# Nanobody Variants Against Ribosomal Silencing Factor RsfS

The surface that this nanobody covers on bacterial ribosomal silencing factor RsfS spans several beta strands, nearby loops and a helical stretch. It mixes aromatic and aliphatic side chains with acidic ones.

Target sequence: MTEEDAYKTARQVVEYALTKKAQDIWLMHIGHLSSIADYFVICQGDSEVQVRAIADAIVDGMQDEGVQVWHREGYDYLHWVLLDYVDVVVHVFHKDTRPFYGLERLWGDAEKEIFSE

Starting nanobody: QVQLQESGGGLVQPGSSLRLSCAASGFDFRLSNMHWVRQAPGKGPEWVSIIENYLGDTNYATSVKGRFSISRDNPSKTLYLQMNSLRPEDSAVYYCAREPLGDGVDYEKGEFPYRGQGTQVTVSS

This is the structural model for those sequences.
């Protein structure tokens, strides 16, 4: 996947997250800082139910686009759901958990786009 | 289907070096915090080291700091532990461990799932 294709995937993820009213969505360009991914998409829900709804909307919506999630994790507790799309990594947090891990500050040098309702 | 296979242990004399490897599969290795834990006969598990997933920050138990070095190779999904200046008290079965996502386990107490049988390190004069 090219970085341009990864950006398009990241933007599609953002659109699907918004359909479930995901909050404080950060699209971060990681690829020039690390080889682990080209982009992170970080967002939150207010409840475990909303976290699940956001994650499901992303997985289902991306599948309709022909893009399968490579691996997913965190569905047992729904406080940090990870969806690995290889060049794009999605983090869906419960609002109470997101500040504890502080991924945005960890990657503070990354170029970013922020989306809200 | 997380799988971890340790190797590289052996019988060595004090002051020797060994390099342990851990082959990983069945999970997103590059996105996981990885640990080494050891267990000597008749003792509880002892946490040895961590390497973090995103920035690669490392930390070590006081007993090994300055002598051991943890590293990872994400393309080959391999975790390493370089052990220098080995002492008889380093003798143990060494296990690599994956930190579960967001569970708050106190890893300094060695509370991790282990994989395979580990690899035996014996330091004897």

All structures and binding changes described here are computed predictions, not measurements. Numbering is sequential along each chain and follows no antibody scheme. Each mutant is built on and compared with the current lead, initially the starting nanobody. Substitutions are always in the binder, whose variable loops are CDR1, CDR2 and CDR3.

## 1. Tyr54Thr and Leu55Val

What do two smaller, beta-branched residues do in CDR2?

Result: Predicted affinity decreases. Neither the start nor the mutant has a reliable placement on RsfS, so contacts cannot explain the difference.

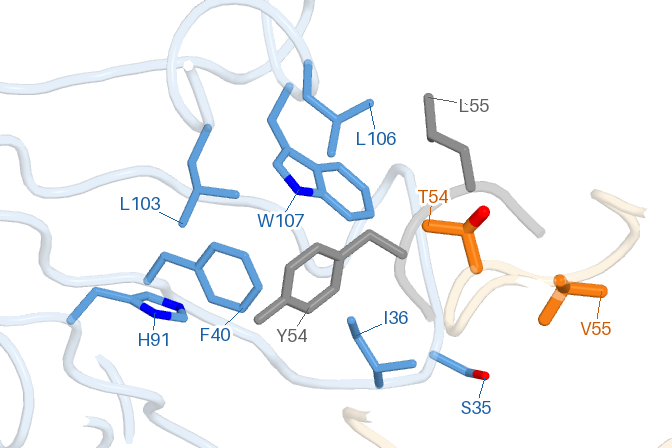
Tyr54Thr and Leu55Val, with old side chains in gray, new ones in orange, and target residues including Ile36, Phe40 and Trp107 in blue. Only one of the repeated predictions is pictured each time, with dashes for its possible hydrogen bonds; only those that persist from model to model count as bonds in the text.

## 2. Tyr54Gln and Leu55Val

What if polar glutamine accompanies the valine instead?

Result: This mutant is also a poorer predicted binder. Its position is again too uncertain to interpret, and the start remains the current lead.

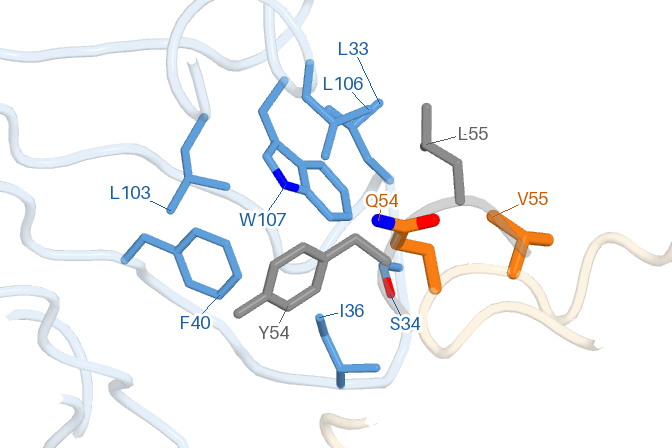
Tyr54Gln and Leu55Val near target Ile36, Leu106 and Trp107.

## 3. Asp28Ser, Asp103Ile and Gly104Phe

How does serine in CDR1 fare alongside two hydrophobic residues in CDR3?

Result: Predicted affinity increases greatly, and this becomes the current lead. The nanobody now has a defined placement. Its Ser28 hydrogen-bonds to target Asp84 and makes a backbone hydrogen bond with target Glu73. Binder Ile103 rests against target Tyr77, while Phe104 finds no consistent partner. Shedding negative charge near an acidic patch may help, but no single substitution can be credited.

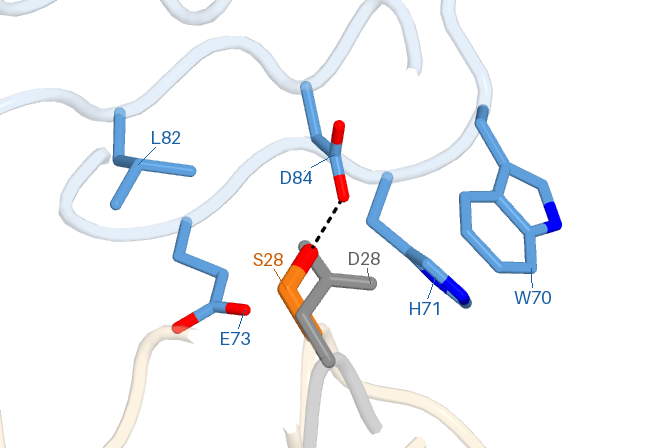
Asp28Ser near target His71, Glu73 and Asp84.

## 4. Ser28Asn and Arg30Lys

Do substitutions that preserve polarity and charge matter in CDR1?

Result: The modelled interface deteriorates sharply, and the mutant cannot be placed reliably. In the current lead, Ser28 bonds to target Glu73 and Asp84, while Arg30 forms a salt bridge with Asp84 and hydrogen-bonds to the target backbone at Ile36 and Val86. Lysine may be unable to reproduce that network, though asparagine could also contribute.

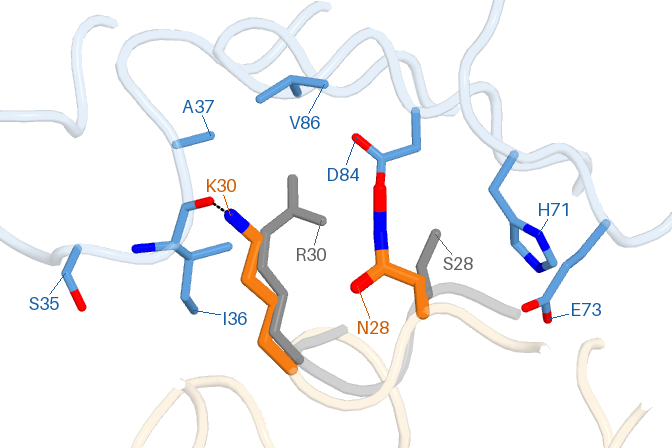
Ser28Asn and Arg30Lys near target Ile36, Asp84 and Val86.

## 5. Leu55Phe

What does an aromatic ring do at this CDR2 position?

Result: The mutant is a better predicted binder and is carried forward. Leucine contacts target Leu106, whereas phenylalanine reaches both Leu106 and Trp107, probably covering this hydrophobic helical patch more fully. Binder Ser28 also gains a hydrogen bond to target Glu73.

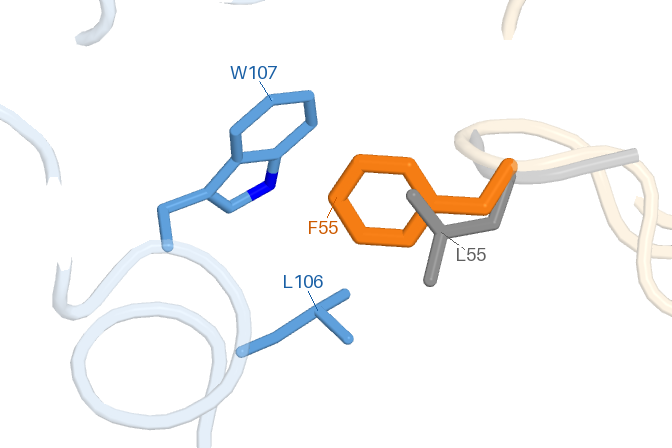
Leu55Phe beside target Leu106 and Trp107.

## 6. Arg30Tyr, Leu31Ile and Phe55Arg

What happens when CDR1 takes tyrosine and isoleucine, and CDR2 takes arginine?

Result: Predicted affinity decreases steeply, with no dependable binding geometry. The substitutions remove the Arg30 network, reshape the residue lying against target Leu82, Asp84 and Val89, and put a charge where binder Phe55 meets hydrophobic surface. Any of these could be responsible.

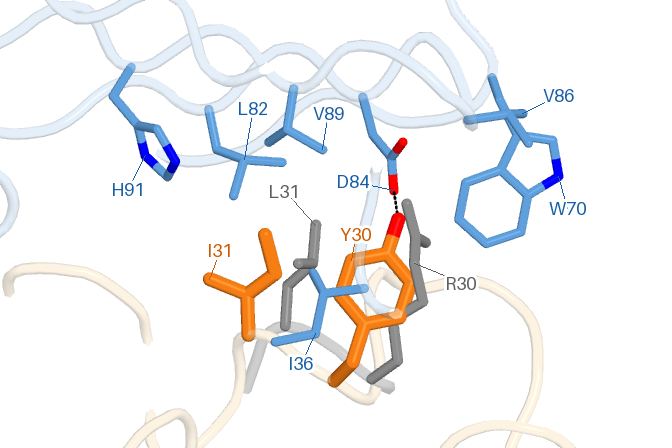
Arg30Tyr and Leu31Ile near target Leu82, Asp84 and Val89.

## 7. Leu31Phe

How does exchanging leucine for phenylalanine play out in CDR1?

Result: This is a much poorer predicted binder. The ring keeps contact with target Leu82 and Val89, adds Ile36 and Phe40, and loses Asp84. Binder Tyr54 also gains contact with target Leu103. These contacts do not readily explain the drop, although leucine's shape may fit the strands better.

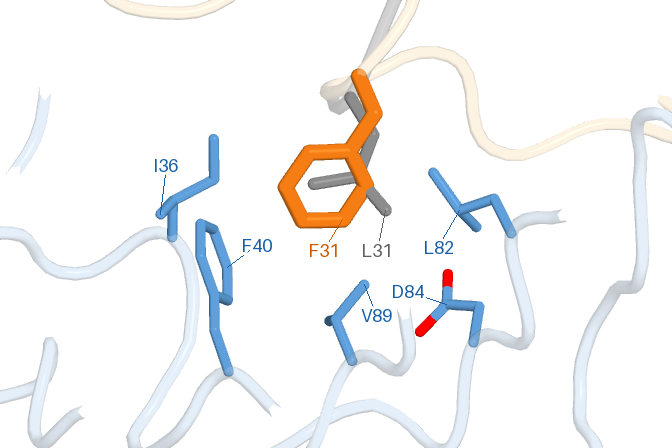
Leu31Phe among target Ile36, Phe40, Leu82 and Val89.

## 8. Ser28Thr and Ser32Ile

What follows when two CDR1 serines become beta-branched residues?

Result: The modelled interface deteriorates. Thr28 keeps the backbone hydrogen bond with target Glu73 and touches Asp84, but lacks serine's other hydrogen bonds to both. Binder Ser32 only grazes Glu73, and Ile32 has no lasting contact. The lost bonds may outweigh a new contact between binder Leu31 and target Ile36.

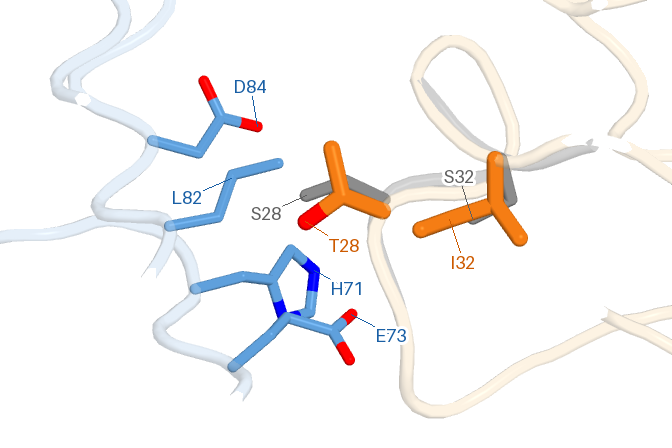
Ser28Thr and Ser32Ile near target Glu73 and Asp84.

## 9. Arg30Ile, Leu31Tyr and Phe55Trp

How do isoleucine and tyrosine in CDR1 combine with a larger ring in CDR2?

Result: Predicted affinity decreases greatly, and the binder's placement becomes uncertain. Isoleucine cannot form the salt bridge with target Asp84, and tyrosine resembles the disfavored Phe31. Tryptophan's own effect cannot be separated from these.

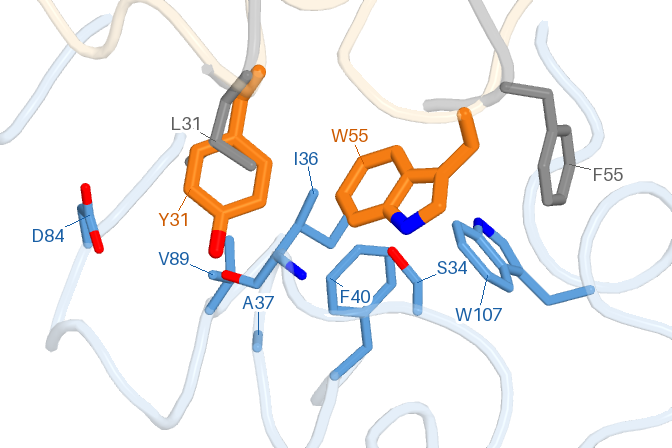
Leu31Tyr and Phe55Trp, overlaid on the current lead's pose, near target Phe40, Val89 and Trp107.

## 10. Ser32Phe and Asp57Tyr

What comes of adding an aromatic residue to both CDR1 and CDR2?

Result: The modelled interface improves, making this the current lead. Where serine merely brushes target Glu73, Phe32 packs against Glu73 and Leu82, although binder Ser28 loses its hydrogen bonds to Glu73. Binder position 57 has no persistent target contact before or after. The new packing is a plausible cause, but removing a negative charge may also matter.

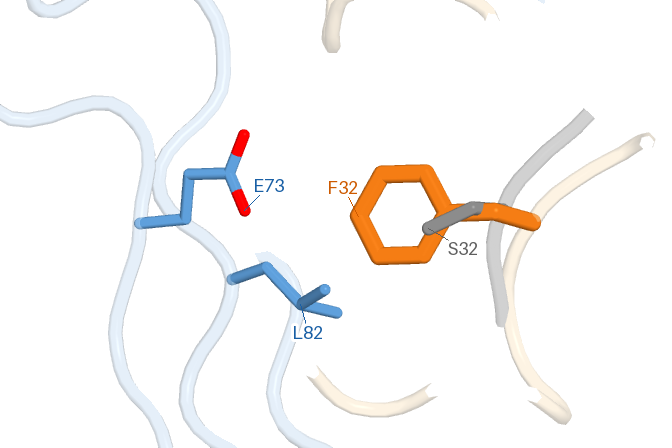
Ser32Phe beside target Glu73 and Leu82.

## 11. Ser28Tyr, Tyr54Ile and Ile103Leu

How does the design respond to one substitution in each CDR?

Result: It becomes a far poorer predicted binder, with no trustworthy placement. Tyrosine may crowd the spot Ser28 occupies beside target His71 and Asp84. Isoleucine removes a ring that contacts target Ile36, Phe40, Leu106 and Trp107, and leucine changes the side chain facing target Tyr77. Their separate effects are unresolved.

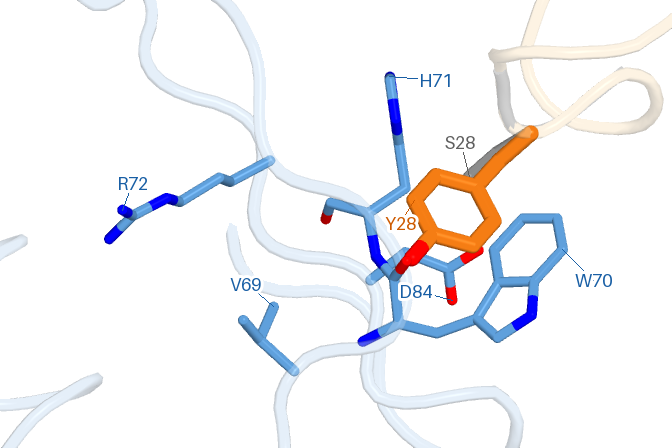
Ser28Tyr, overlaid on the current lead's pose, near target Trp70, His71 and Asp84.

## 12. Phe27Met, Leu31Trp and Phe55Leu

What if CDR1 takes methionine and tryptophan while position 55 returns to leucine?

Result: The modelled interface deteriorates severely, leaving no well-defined complex. Binder Phe27 only skims target His71 and Glu73, so the other substitutions are likelier causes. Mutant 7 disfavors a ring at position 31, and mutant 5 favors phenylalanine over leucine at 55.

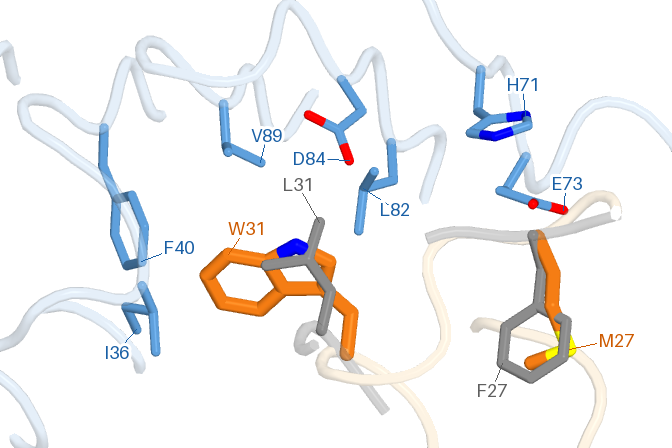
Phe27Met and Leu31Trp near target His71, Leu82 and Val89.

## 13. Leu101Val and Tyr114Leu

What is the effect of two smaller side chains in CDR3?

Result: Predicted affinity decreases. Val101 retains leucine's contacts with target Glu73 and Trp80, while Leu114 loses tyrosine's faint touch on Glu73. Binder Phe104 gains contact with target Phe100. These modest shifts offer no clear explanation.

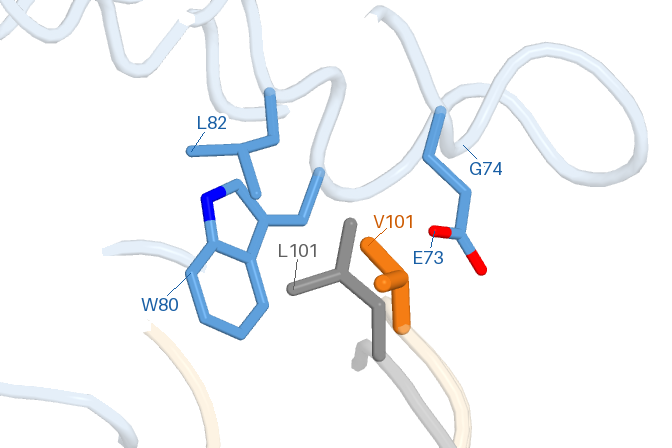
Leu101Val beside target Glu73 and Trp80.

## 14. Arg30His and Phe32Leu

How do histidine and leucine compare at these CDR1 positions?

Result: They make a much poorer predicted binder. His30 still touches target Ile36 but loses the salt bridge to Asp84 and the hydrogen bonds to the backbone of Ile36 and Val86. Leu32 loses the ring's packing against target Glu73 and Leu82. Both replacements may lack the necessary reach, and histidine is usually uncharged.

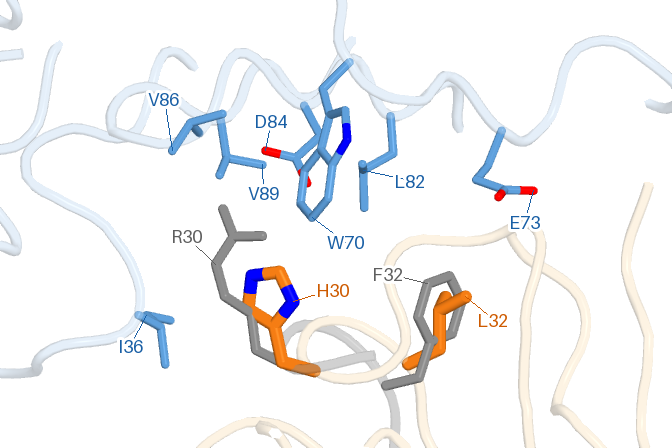
Arg30His and Phe32Leu near target Ile36, Glu73, Leu82 and Asp84.

## 15. Leu31Ile and Tyr54Leu

What happens with a leucine isomer in CDR1 and an aliphatic residue in CDR2?

Result: Predicted affinity decreases sharply. Ile31 keeps target Leu82 and Val89 but loses Asp84. Leu54 retains target Trp107 and adds a backbone hydrogen bond with Ser34, yet gives up Ile36, Phe40 and Leu106. Binder Phe55 also loses Trp107. Reduced hydrophobic coverage probably contributes, though neither substitution is tested alone.

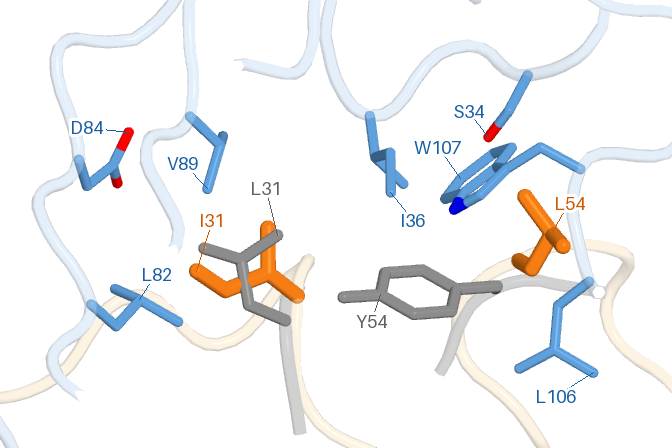
Leu31Ile and Tyr54Leu near target Ser34, Leu82, Val89 and Trp107.

## 16. Ser28Asp

What does restoring the starting aspartate in CDR1 do on its own?

Result: The modelled interface deteriorates greatly. Serine's hydrogen bond to target Asp84 gives way to a close approach of two negative charges, and Asp28 touches target Trp70 instead of His71. Binder Arg30 loses its salt bridge to Asp84 and its bond to the Val86 backbone, and binder Leu31 also loses Asp84. Repulsion appears to unsettle the neighboring loop residues.

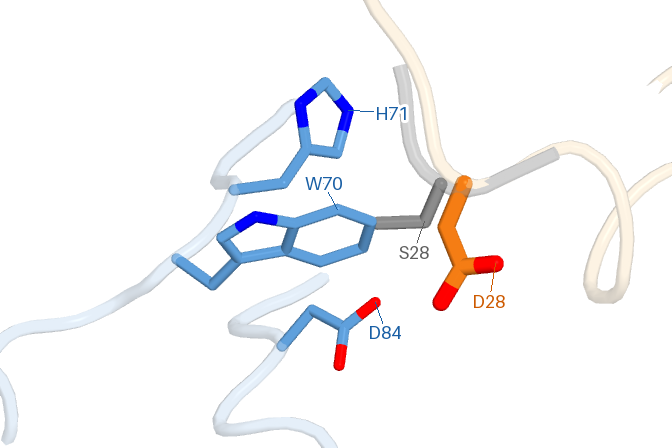
Ser28Asp near target Trp70, His71 and Asp84.

## What RsfS wants from a binder

Mutant 10 ranks highest and is a far better predicted binder than the start, with a confidently modelled interface. It carries Asp28Ser, Ser32Phe, Leu55Phe, Asp57Tyr, Asp103Ile and Gly104Phe.

Final sequence: QVQLQESGGGLVQPGSSLRLSCAASGFSFRLFNMHWVRQAPGKGPEWVSIIENYFGYTNYATSVKGRFSISRDNPSKTLYLQMNSLRPEDSAVYYCAREPLGIFVDYEKGEFPYRGQGTQVTVSS

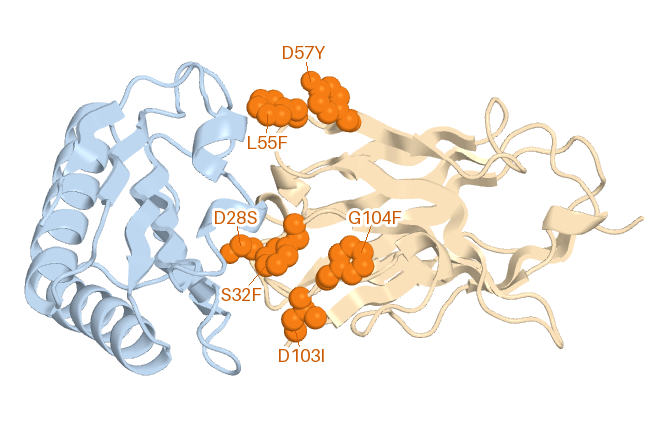
The final complex, with RsfS in pale blue, the nanobody in pale orange, and side chains that differ from the start as orange spheres.

Around target Asp84, the predictions favor a small, neutral hydrogen-bonding serine at binder position 28, arginine at 30 and leucine at 31. Phenylalanine at 32, tested together with Tyr57, extends the packing across the strands. In CDR2, they favor aromatic Tyr54 and Phe55 against target Leu106 and Trp107.

In CDR3, hydrophobic Leu101 and Ile103 meet target Trp80 and Tyr77, respectively. Binder Arg98 forms a salt bridge with target Glu73, and framework Lys77 lies against target Trp70, though neither is varied here.

The predictions argue most directly against negative charge at binder position 28 and an aromatic ring at 31. Combined substitutions also suggest avoiding the replacement of Arg30 or the loss of the ring at 54.